Nanobody variants against the RNA-binding protein KhpA

A glutamate lies among the isoleucines and valine of a stretch of β-strands, placing a negative charge beside an oily surface. This site belongs to KhpA from Desulfobacula phenolica, and the binder is a nanobody (VHH). All structures and binding outcomes here come from computation, and none has been measured.

Target, possibly one domain of the protein: MAPPLIRRNEFGMKTITKKIVQVLVDEPELVCVTEICGKNISILELQVSKSDVGKVIGKQGRTANALRIILSAVSAKAKKRVVLEIID

Starting nanobody: QVQLQESGGGLVQAGGSLRLSCAASGRTDNISVYAWFRQTPGKEREFVAAIFLRSGRRLYADSVKGRLTISRGNAKNTVSLQMNVLKPDDTAVYYCAARTITRGEAYDYWGQGTQVTVSS

Backbone model:
């Protein structure tokens, strides 16, 4: 596995994701974001409390899709594809 | 706690096909994703494909352009990579990887790799 590619001043895709999700949920201290790094891809896995999963997904997945769009826009400057997967 | 064993690598002519398989054993119930990476000497390990087990979502690197397909294998706790229309540039050691996640802790596991060589 290559070493992590996250740079100090990127605001980290993990950090941005965590901050946004924390304002959406009832138990922000239980929000966890992990990252699988590749050369041109960052795969984020988001875990929240079970009762908060619906708040992150939203009706018909609309909230999750909006988050994915925001993250894709943020990562485009670095020419890095970002993928968000919500666990549980 | 998770052991991964790749199989199916070998030598193939350009335009040919191979199917790689990865078998997971041990404590496999918390695996969230299987992935394939590949590496050539002197270069960084490159993402190839992933399958997320809960959603069924599949991801591919742009470089494999629909030629490679990741899927769950027929046997329990297996994942496969169908590789079609192989090019010499696909020559690499292919690694199976898996991630487990429990209560916000994530652990990555890697196989030992299988060589794929595509001759012109």
């Amino acid at each position: 596995m290559a070493p992590p590619l996250i740079r100090r001043n990127e605001f980290g895709m993990k950090t941005i994701t965590k901050k946004i999700v924390q304002v959406l949920v009832d138990e922000p201290e239980l929000v966890c974001v992990t990252e699988i790094c590749g050369k041109n891809i960052s795969i984020l896995e988001l875990q929240v409390s079970k009762s908060d999963v619906g708040k992150v997904i939203g009706k018909q997945g609309r909230t999750a899709n909006a988050l994915r769009i925001i993250l894709s826009a943020v990562s485009a400057k670095a020419k890095k594809r970002v993928v968000l997967e919500i666990i549980d | 706690q998770v052991q991964l064993q790749e199989s199916g690598g070998g030598l193939v002519q350009a335009g040919g096909s191979l199917r790689l398989s990865c078998a997971a054993s041990g404590r496999t119930d918390n695996i969230s994703v299987y992935a394939w990476f590949r590496q050539t000497p002197g270069k960084e390990r490159e993402f190839v494909a992933a399958i997320f087990l809960r959603s069924g979502r599949r991801l591919y690197a742009d470089s494999v352009k629909g030629r490679l397909t990741i899927s769950r294998g027929n046997a329990k706790n297996t994942v496969s990579l169908q590789m079609n229309v192989l090019k010499p540039d696909d020559t690499a050691v292919y690694y199976c990887a898996a991630r487990t996640i429990t209560r916000g802790e994530a652990y990555d596991y890697w196989g030992q790799g299988t060589q794929v060589t595509v001759s012109s």

Numbering runs sequentially along each chain, without an antibody scheme. Each variant is compared with the parent sequence, the best design up to that point. Replacements are always in the nanobody, whose binding loops are CDR1, CDR2 and CDR3.

Q: What does Val33Asn do in CDR1?

A: The variant ranks worse. Val33 only grazes the target's Ile36 and Glu45, and with asparagine the complex cannot be modelled reliably. Valine's branched shape may help support the loop.

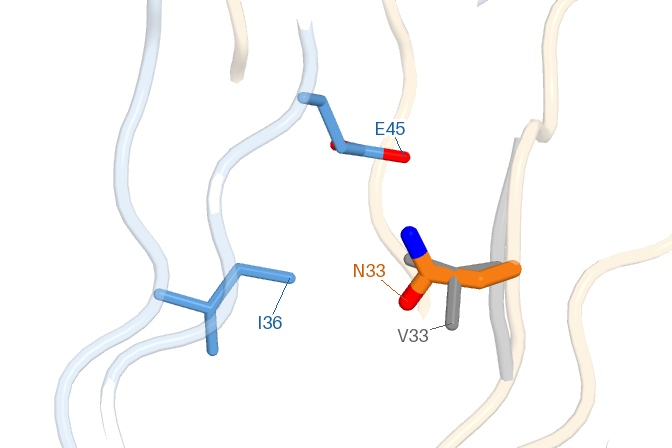
Val33Asn overlaid on the parent's pose near Ile36 and Glu45, with the old side chain gray, the new one orange and target residues blue. Here and below, any dashes link polar atoms that lie close in one sampled model; the text counts only contacts that most of the models share.

Q: How do Ser32Asp, Arg54Val and Ala106Phe, one in each loop, fare together?

A: Predicted affinity decreases sharply. In the parent sequence, Ser32 hydrogen-bonds to the target's Glu45, Arg54 forms a salt bridge with its Asp88, and Ala106 rests against its Thr34. The variant's placement is uncertain. Aspartate could repel Glu45, but the three effects cannot be separated.

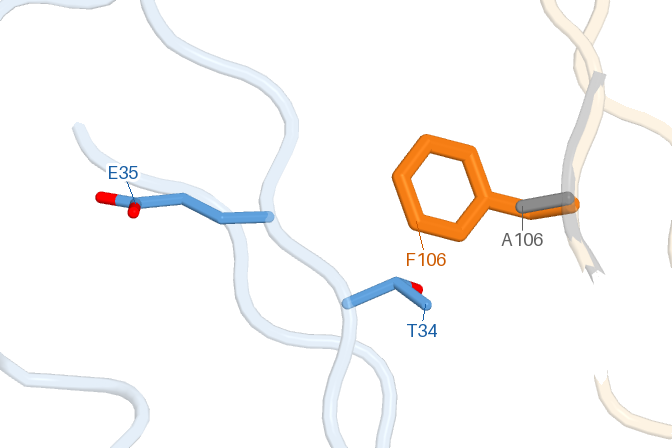
Ala106Phe overlaid on the parent's pose near target Thr34 and Glu35.

Q: What follows from Gly104Leu in CDR3?

A: It is predicted to bind far worse. The backbone of Gly104 hydrogen-bonds to the target's Gln47, whereas the leucine variant has no dependable binding geometry. Glycine permits unusual backbone angles, which may suit this loop.

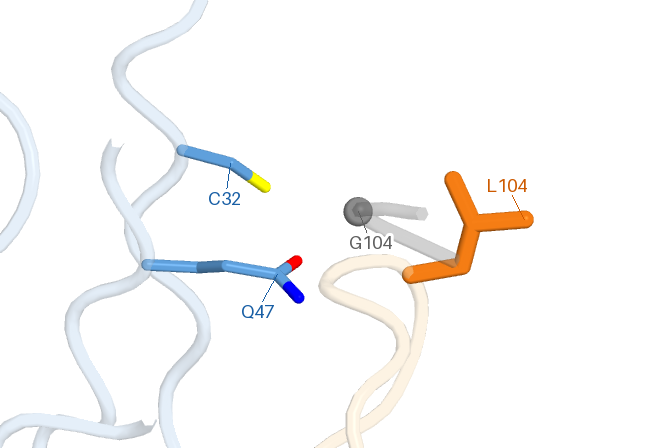
Gly104Leu overlaid on the parent's pose near target Cys32 and Gln47.

Q: How does Arg54Trp in CDR2 compare?

A: It ranks about the same. The salt bridge to the target's Asp88 gives way to a ring lying against Ile87 and Asp88. The new packing plausibly offsets the lost charge pair, and the parent sequence stays.

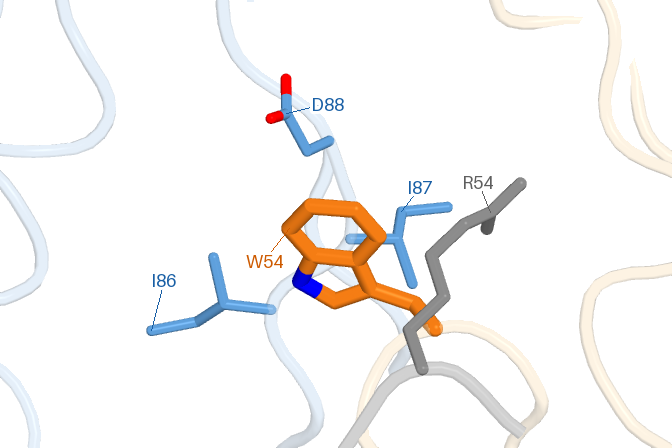
Arg54Trp beside target Ile86, Ile87 and Asp88.

Q: What about Arg103His in CDR3?

A: Predicted affinity is essentially unchanged, so the replacement is not kept. Arg103 brushes the target's Gln47, and histidine makes no lasting contact. Elsewhere, the nanobody's Phe37 and Arg99 gain contacts with target Ile36 and Thr34, respectively, while Gly104 loses its bond to Gln47. These shifts may cancel.

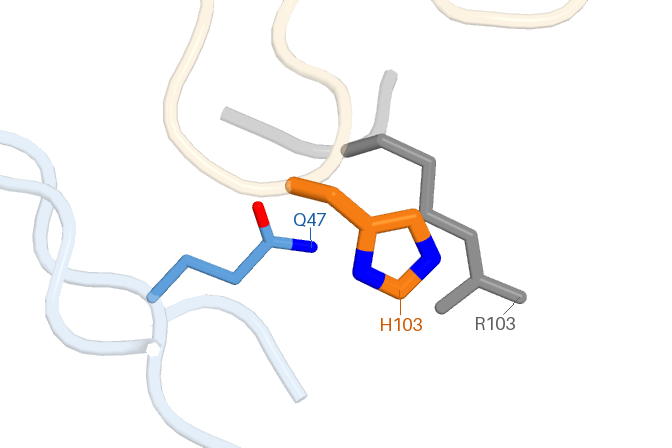
Arg103His near target Gln47.

Q: What happens with Phe52Leu and Leu59Asn in CDR2, plus Asp108Gly in CDR3?

A: The set is computed to be strongly unfavorable, and no reliable complex emerges. In the parent sequence, Phe52 covers the target's Ile43, Glu45, Val83 and Glu85, Leu59 meets its Ile43 and Val83, and Asp108 has no persistent contact. Polar asparagine may suit that hydrophobic patch poorly, though it is not tested alone.

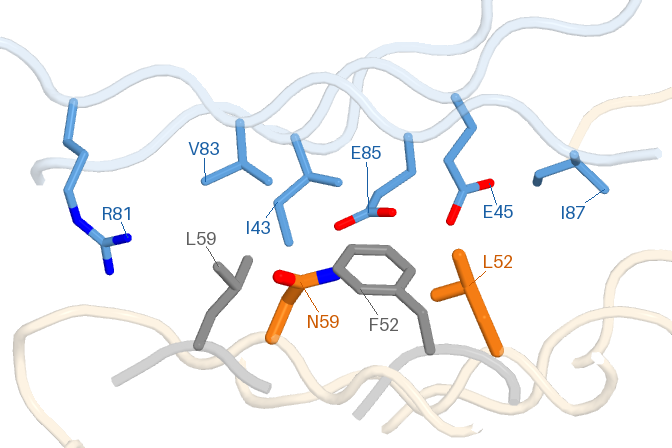
Phe52Leu and Leu59Asn with target Ile43, Glu45, Val83 and Glu85.

Q: How do Ala50Phe and Leu59Val in CDR2 combine with Gly104Tyr in CDR3?

A: The variant ranks level with the parent sequence, which is retained. Ala50 hardly reaches the target's Ile43, but phenylalanine contacts both Ile36 and Ile43. The shorter Val59 keeps target Val83 and loses Ile43, while Tyr104 gives up the bond to Gln47. Gains may balance losses. A large residue at 104 is evidently tolerated in this combination, so size alone does not explain the leucine result.

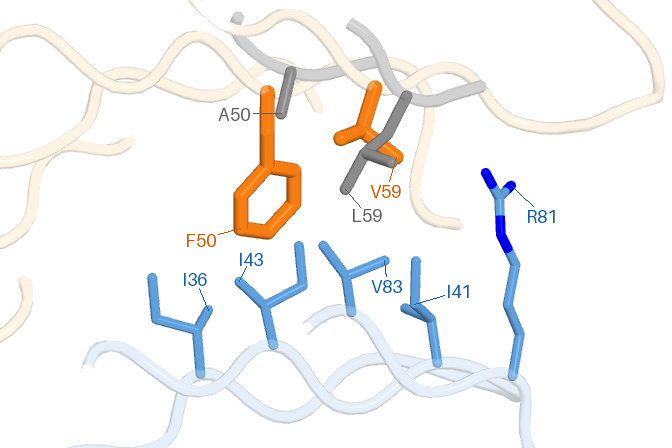
Ala50Phe and Leu59Val with target Ile36, Ile43 and Val83.

Q: What is the effect of Arg57Leu in CDR2?

A: It is predicted to weaken binding. Arg57 forms a salt bridge with the target's Glu85 and a hydrogen bond to the backbone of Leu84, despite the like-charged Arg68 nearby. Leucine can offer neither bond, a possible reason, although the variant's own contacts remain unresolved.

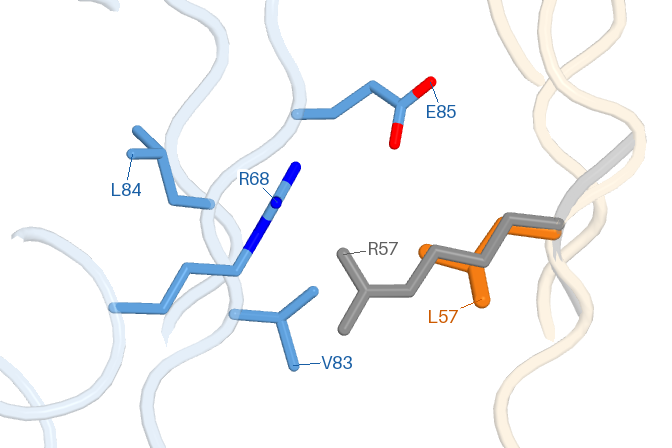
Arg57Leu overlaid on the parent's pose near target Arg68, Leu84 and Glu85.

Q: What comes of Phe52Leu in CDR2 with Ile101Phe and Tyr107Ser in CDR3?

A: Predicted affinity increases, and this variant becomes the parent sequence. Ile101 touches only the target's Glu45, whereas Phe101 spreads across Cys32, Thr34, Glu45, Gln47 and Ile87. Leu52 keeps target Ile43 and Glu85 but releases Glu45 and Val83. Neither residue at 107 makes a stable contact.

Elsewhere in the nanobody, Val33 settles against target Ile36, and Arg54 and Ser55 add contacts with Glu85. Arg57 loses both its bonds, but also its unfavorable neighbor, target Arg68. The broad reach of Phe101 is an attractive explanation, though no replacement earns the credit alone.

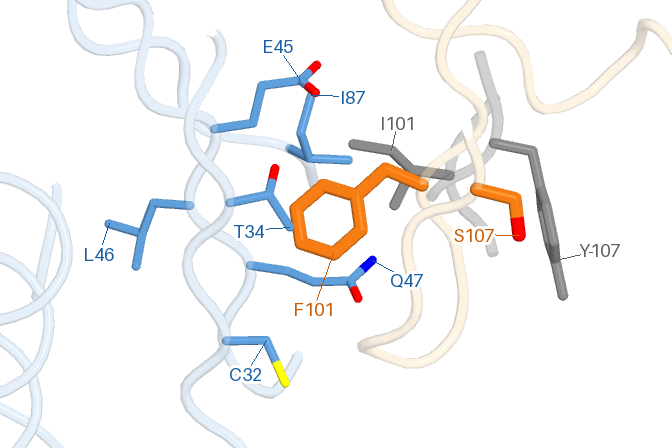
Ile101Phe and Tyr107Ser with target Cys32, Thr34, Glu45, Gln47 and Ile87.

Q: How does the new parent sequence respond to Ser55Asp in CDR2 with Arg99Asp and Phe101Leu in CDR3?

A: The variant ranks far worse and cannot be placed with confidence. In the parent sequence, Ser55 hydrogen-bonds to the target's Glu85, and Arg99 bonds to its Thr34 and leans on its Ile36. Two aspartates facing an acidic surface could be costly, as could losing the broad ring at 101.

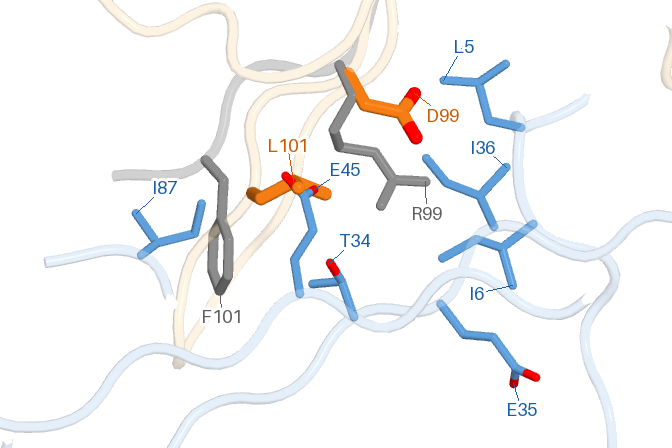
Arg99Asp and Phe101Leu overlaid on the parent's pose near target Thr34, Ile36, Glu45 and Ile87.

Q: And Phe101Arg alone?

A: It is predicted to bind much worse. Arginine hydrogen-bonds to the target's Thr34 and Gln47 and still touches Ile87, but loses the ring's contacts with Cys32 and Glu45. The nanobody's Arg54 and Arg57 also lose packing against target Glu85 and Val83, respectively. Flat, extensive coverage seems to count for more here than added hydrogen bonds.

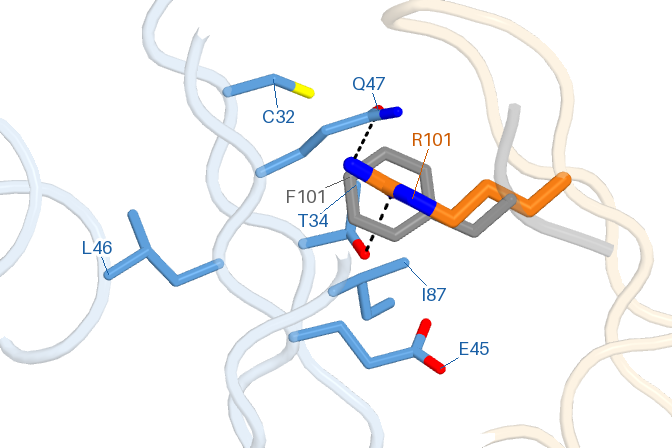
Phe101Arg with target Cys32, Thr34, Glu45, Gln47 and Ile87.

Q: What results from Leu52Phe in CDR2 with Arg99Trp and Gly104Ala in CDR3?

A: Together they are computed to be highly unfavorable, leaving the binding geometry in doubt. Phe52 restores the starting residue against the target's Ile43 and Glu85. Tryptophan may fail to reproduce Arg99's bond to target Thr34, and alanine could restrict the backbone that meets Gln47. None is isolated as the cause.

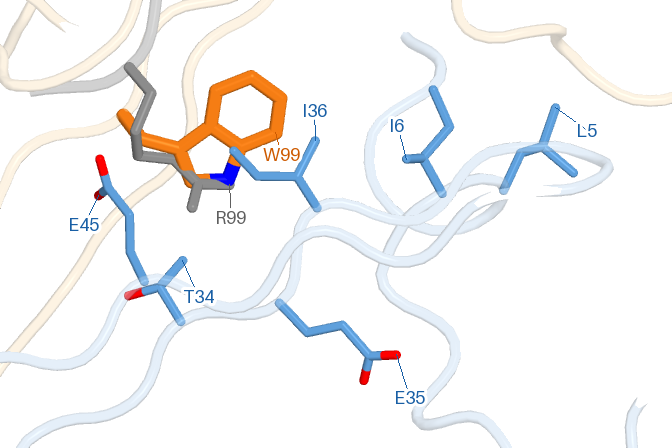
Arg99Trp near target Thr34, Glu35, Ile36 and Glu45.

Q: How does Ser55Gln in CDR2 fare?

A: Predicted affinity decreases steeply. Ser55 holds the target's Glu85 with two hydrogen bonds, one involving backbone, and the glutamine variant finds no trustworthy arrangement. Glutamine is also polar but longer, suggesting that a short hydrogen-bond donor fits this spot.

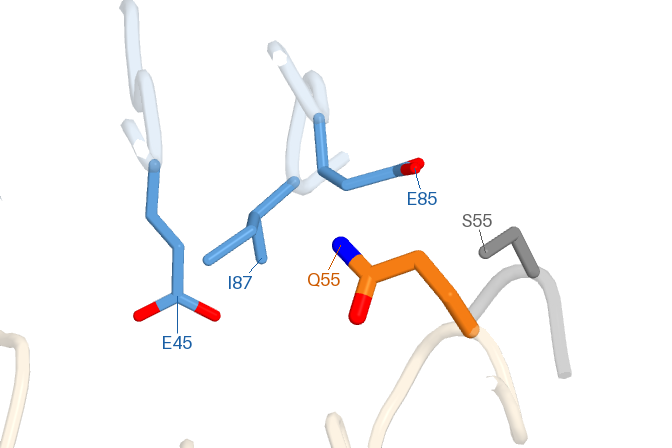
Ser55Gln near target Glu45, Glu85 and Ile87.

Q: What does Val33Thr do in CDR1?

A: It is predicted to strengthen binding greatly and is carried forward into the parent sequence. Val33 lies against the target's Ile36, while Thr33 instead hydrogen-bonds to Glu45. The nanobody's framework residues Phe47 and Asp62 gain contacts with target Ile36 and Asn40, respectively. Its Arg99 shifts its packing from Ile36 to Thr34, and Ala106 eases away from Thr34.

Threonine keeps valine's branched shape while adding a hydroxyl. That may explain the contrast with asparagine, which is polar but shaped differently and was tried in an earlier parent sequence.

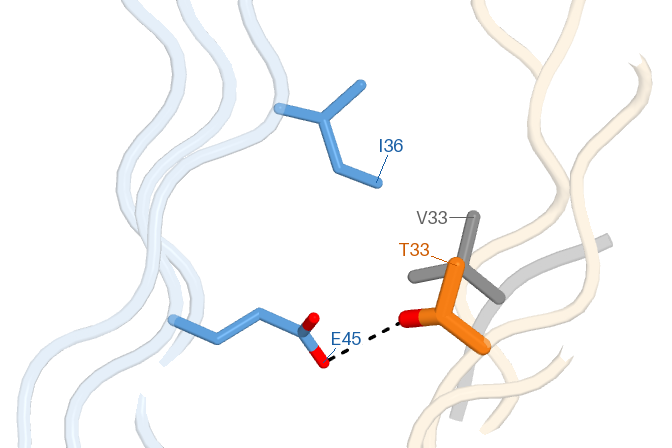
Val33Thr beside target Ile36 and Glu45.

Q: What about Ala106Gly in CDR3?

A: It ranks far worse. Alanine lightly touches the target's Cys32 and Thr34, and glycine skims only Thr34. The nanobody's Thr33 and Arg99 pick up target Ile36, but its Phe47, Arg57 and Asp62 lose Ile36, Val83 and Asn40, respectively. The small local change hardly explains the drop; a looser loop may shift the whole interface.

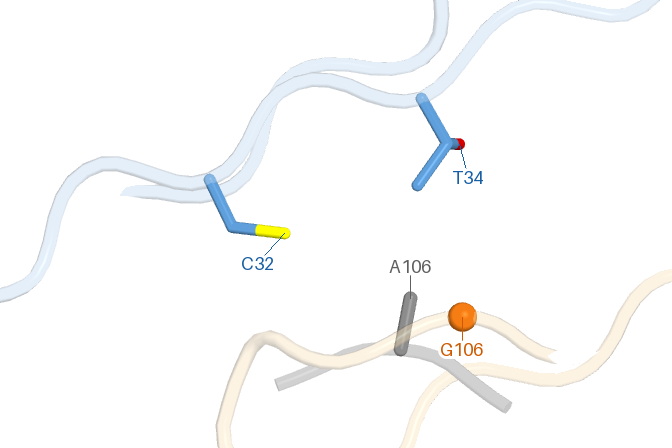
Ala106Gly near target Cys32 and Thr34.

Q: How do Ile31Arg, Arg54Lys and Glu105Arg, one in each loop, compare?

A: Predicted affinity holds about steady, and the parent sequence stays. Position 31 has no sustained contact either way, and 105 remains at the fringe of the target's Cys32 and Gln47. Lys54 keeps the salt bridge to target Asp88 but loses contact with Glu85. Target Arg81 gains bonds to the nanobody's Tyr60 and Asp62 and is no longer close to its Arg57. The added positive charge brings no clear predicted benefit.

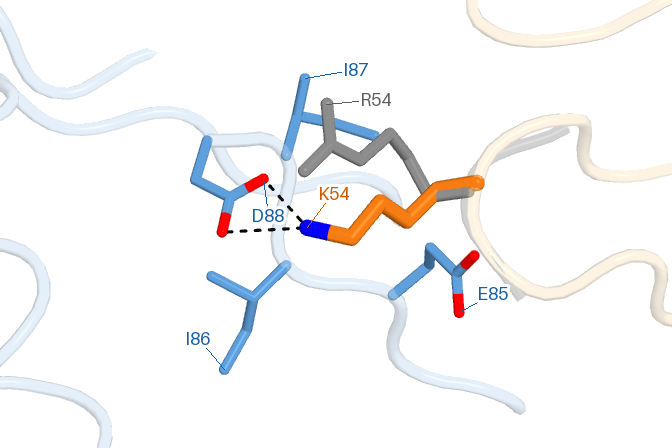
Arg54Lys beside target Glu85, Ile87 and Asp88.

The best design overall carries Val33Thr, Phe52Leu, Ile101Phe and Tyr107Ser. It ranks far better than the start, and its interface is modelled with confidence.

Final nanobody: QVQLQESGGGLVQAGGSLRLSCAASGRTDNISTYAWFRQTPGKEREFVAAILLRSGRRLYADSVKGRLTISRGNAKNTVSLQMNVLKPDDTAVYYCAARTFTRGEASDYWGQGTQVTVSS

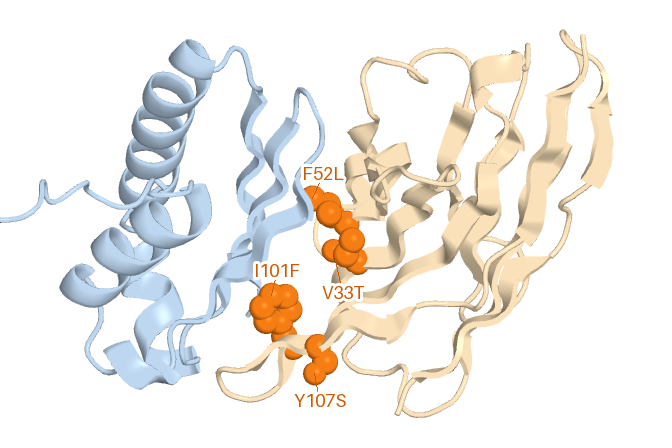
The final complex, with the target pale blue, the nanobody pale orange and side chains that differ from the start as orange spheres.

The predictions favor a binder that surrounds the target's Glu45 with partners: hydroxyls from Ser32 and Thr33, and a salt bridge from Arg99. They favor an aromatic ring at 101, spanning the target surface from Cys32 to Ile87, and a small serine at 55 for target Glu85. Hydrophobic Phe47, Leu52 and Leu59 between them cover the target's Ile36, Ile41, Ile43 and Val83. Arg57, Gly104 and Ala106 are best retained, while positions 54 and 103 allow some choice.

The predictions disfavor asparagine at 33, glutamine at 55, leucine at 57 or 104, arginine at 101 and glycine at 106. New acidic side chains near the target's Glu45 and Glu85 also look risky, although that evidence comes only from combined replacements.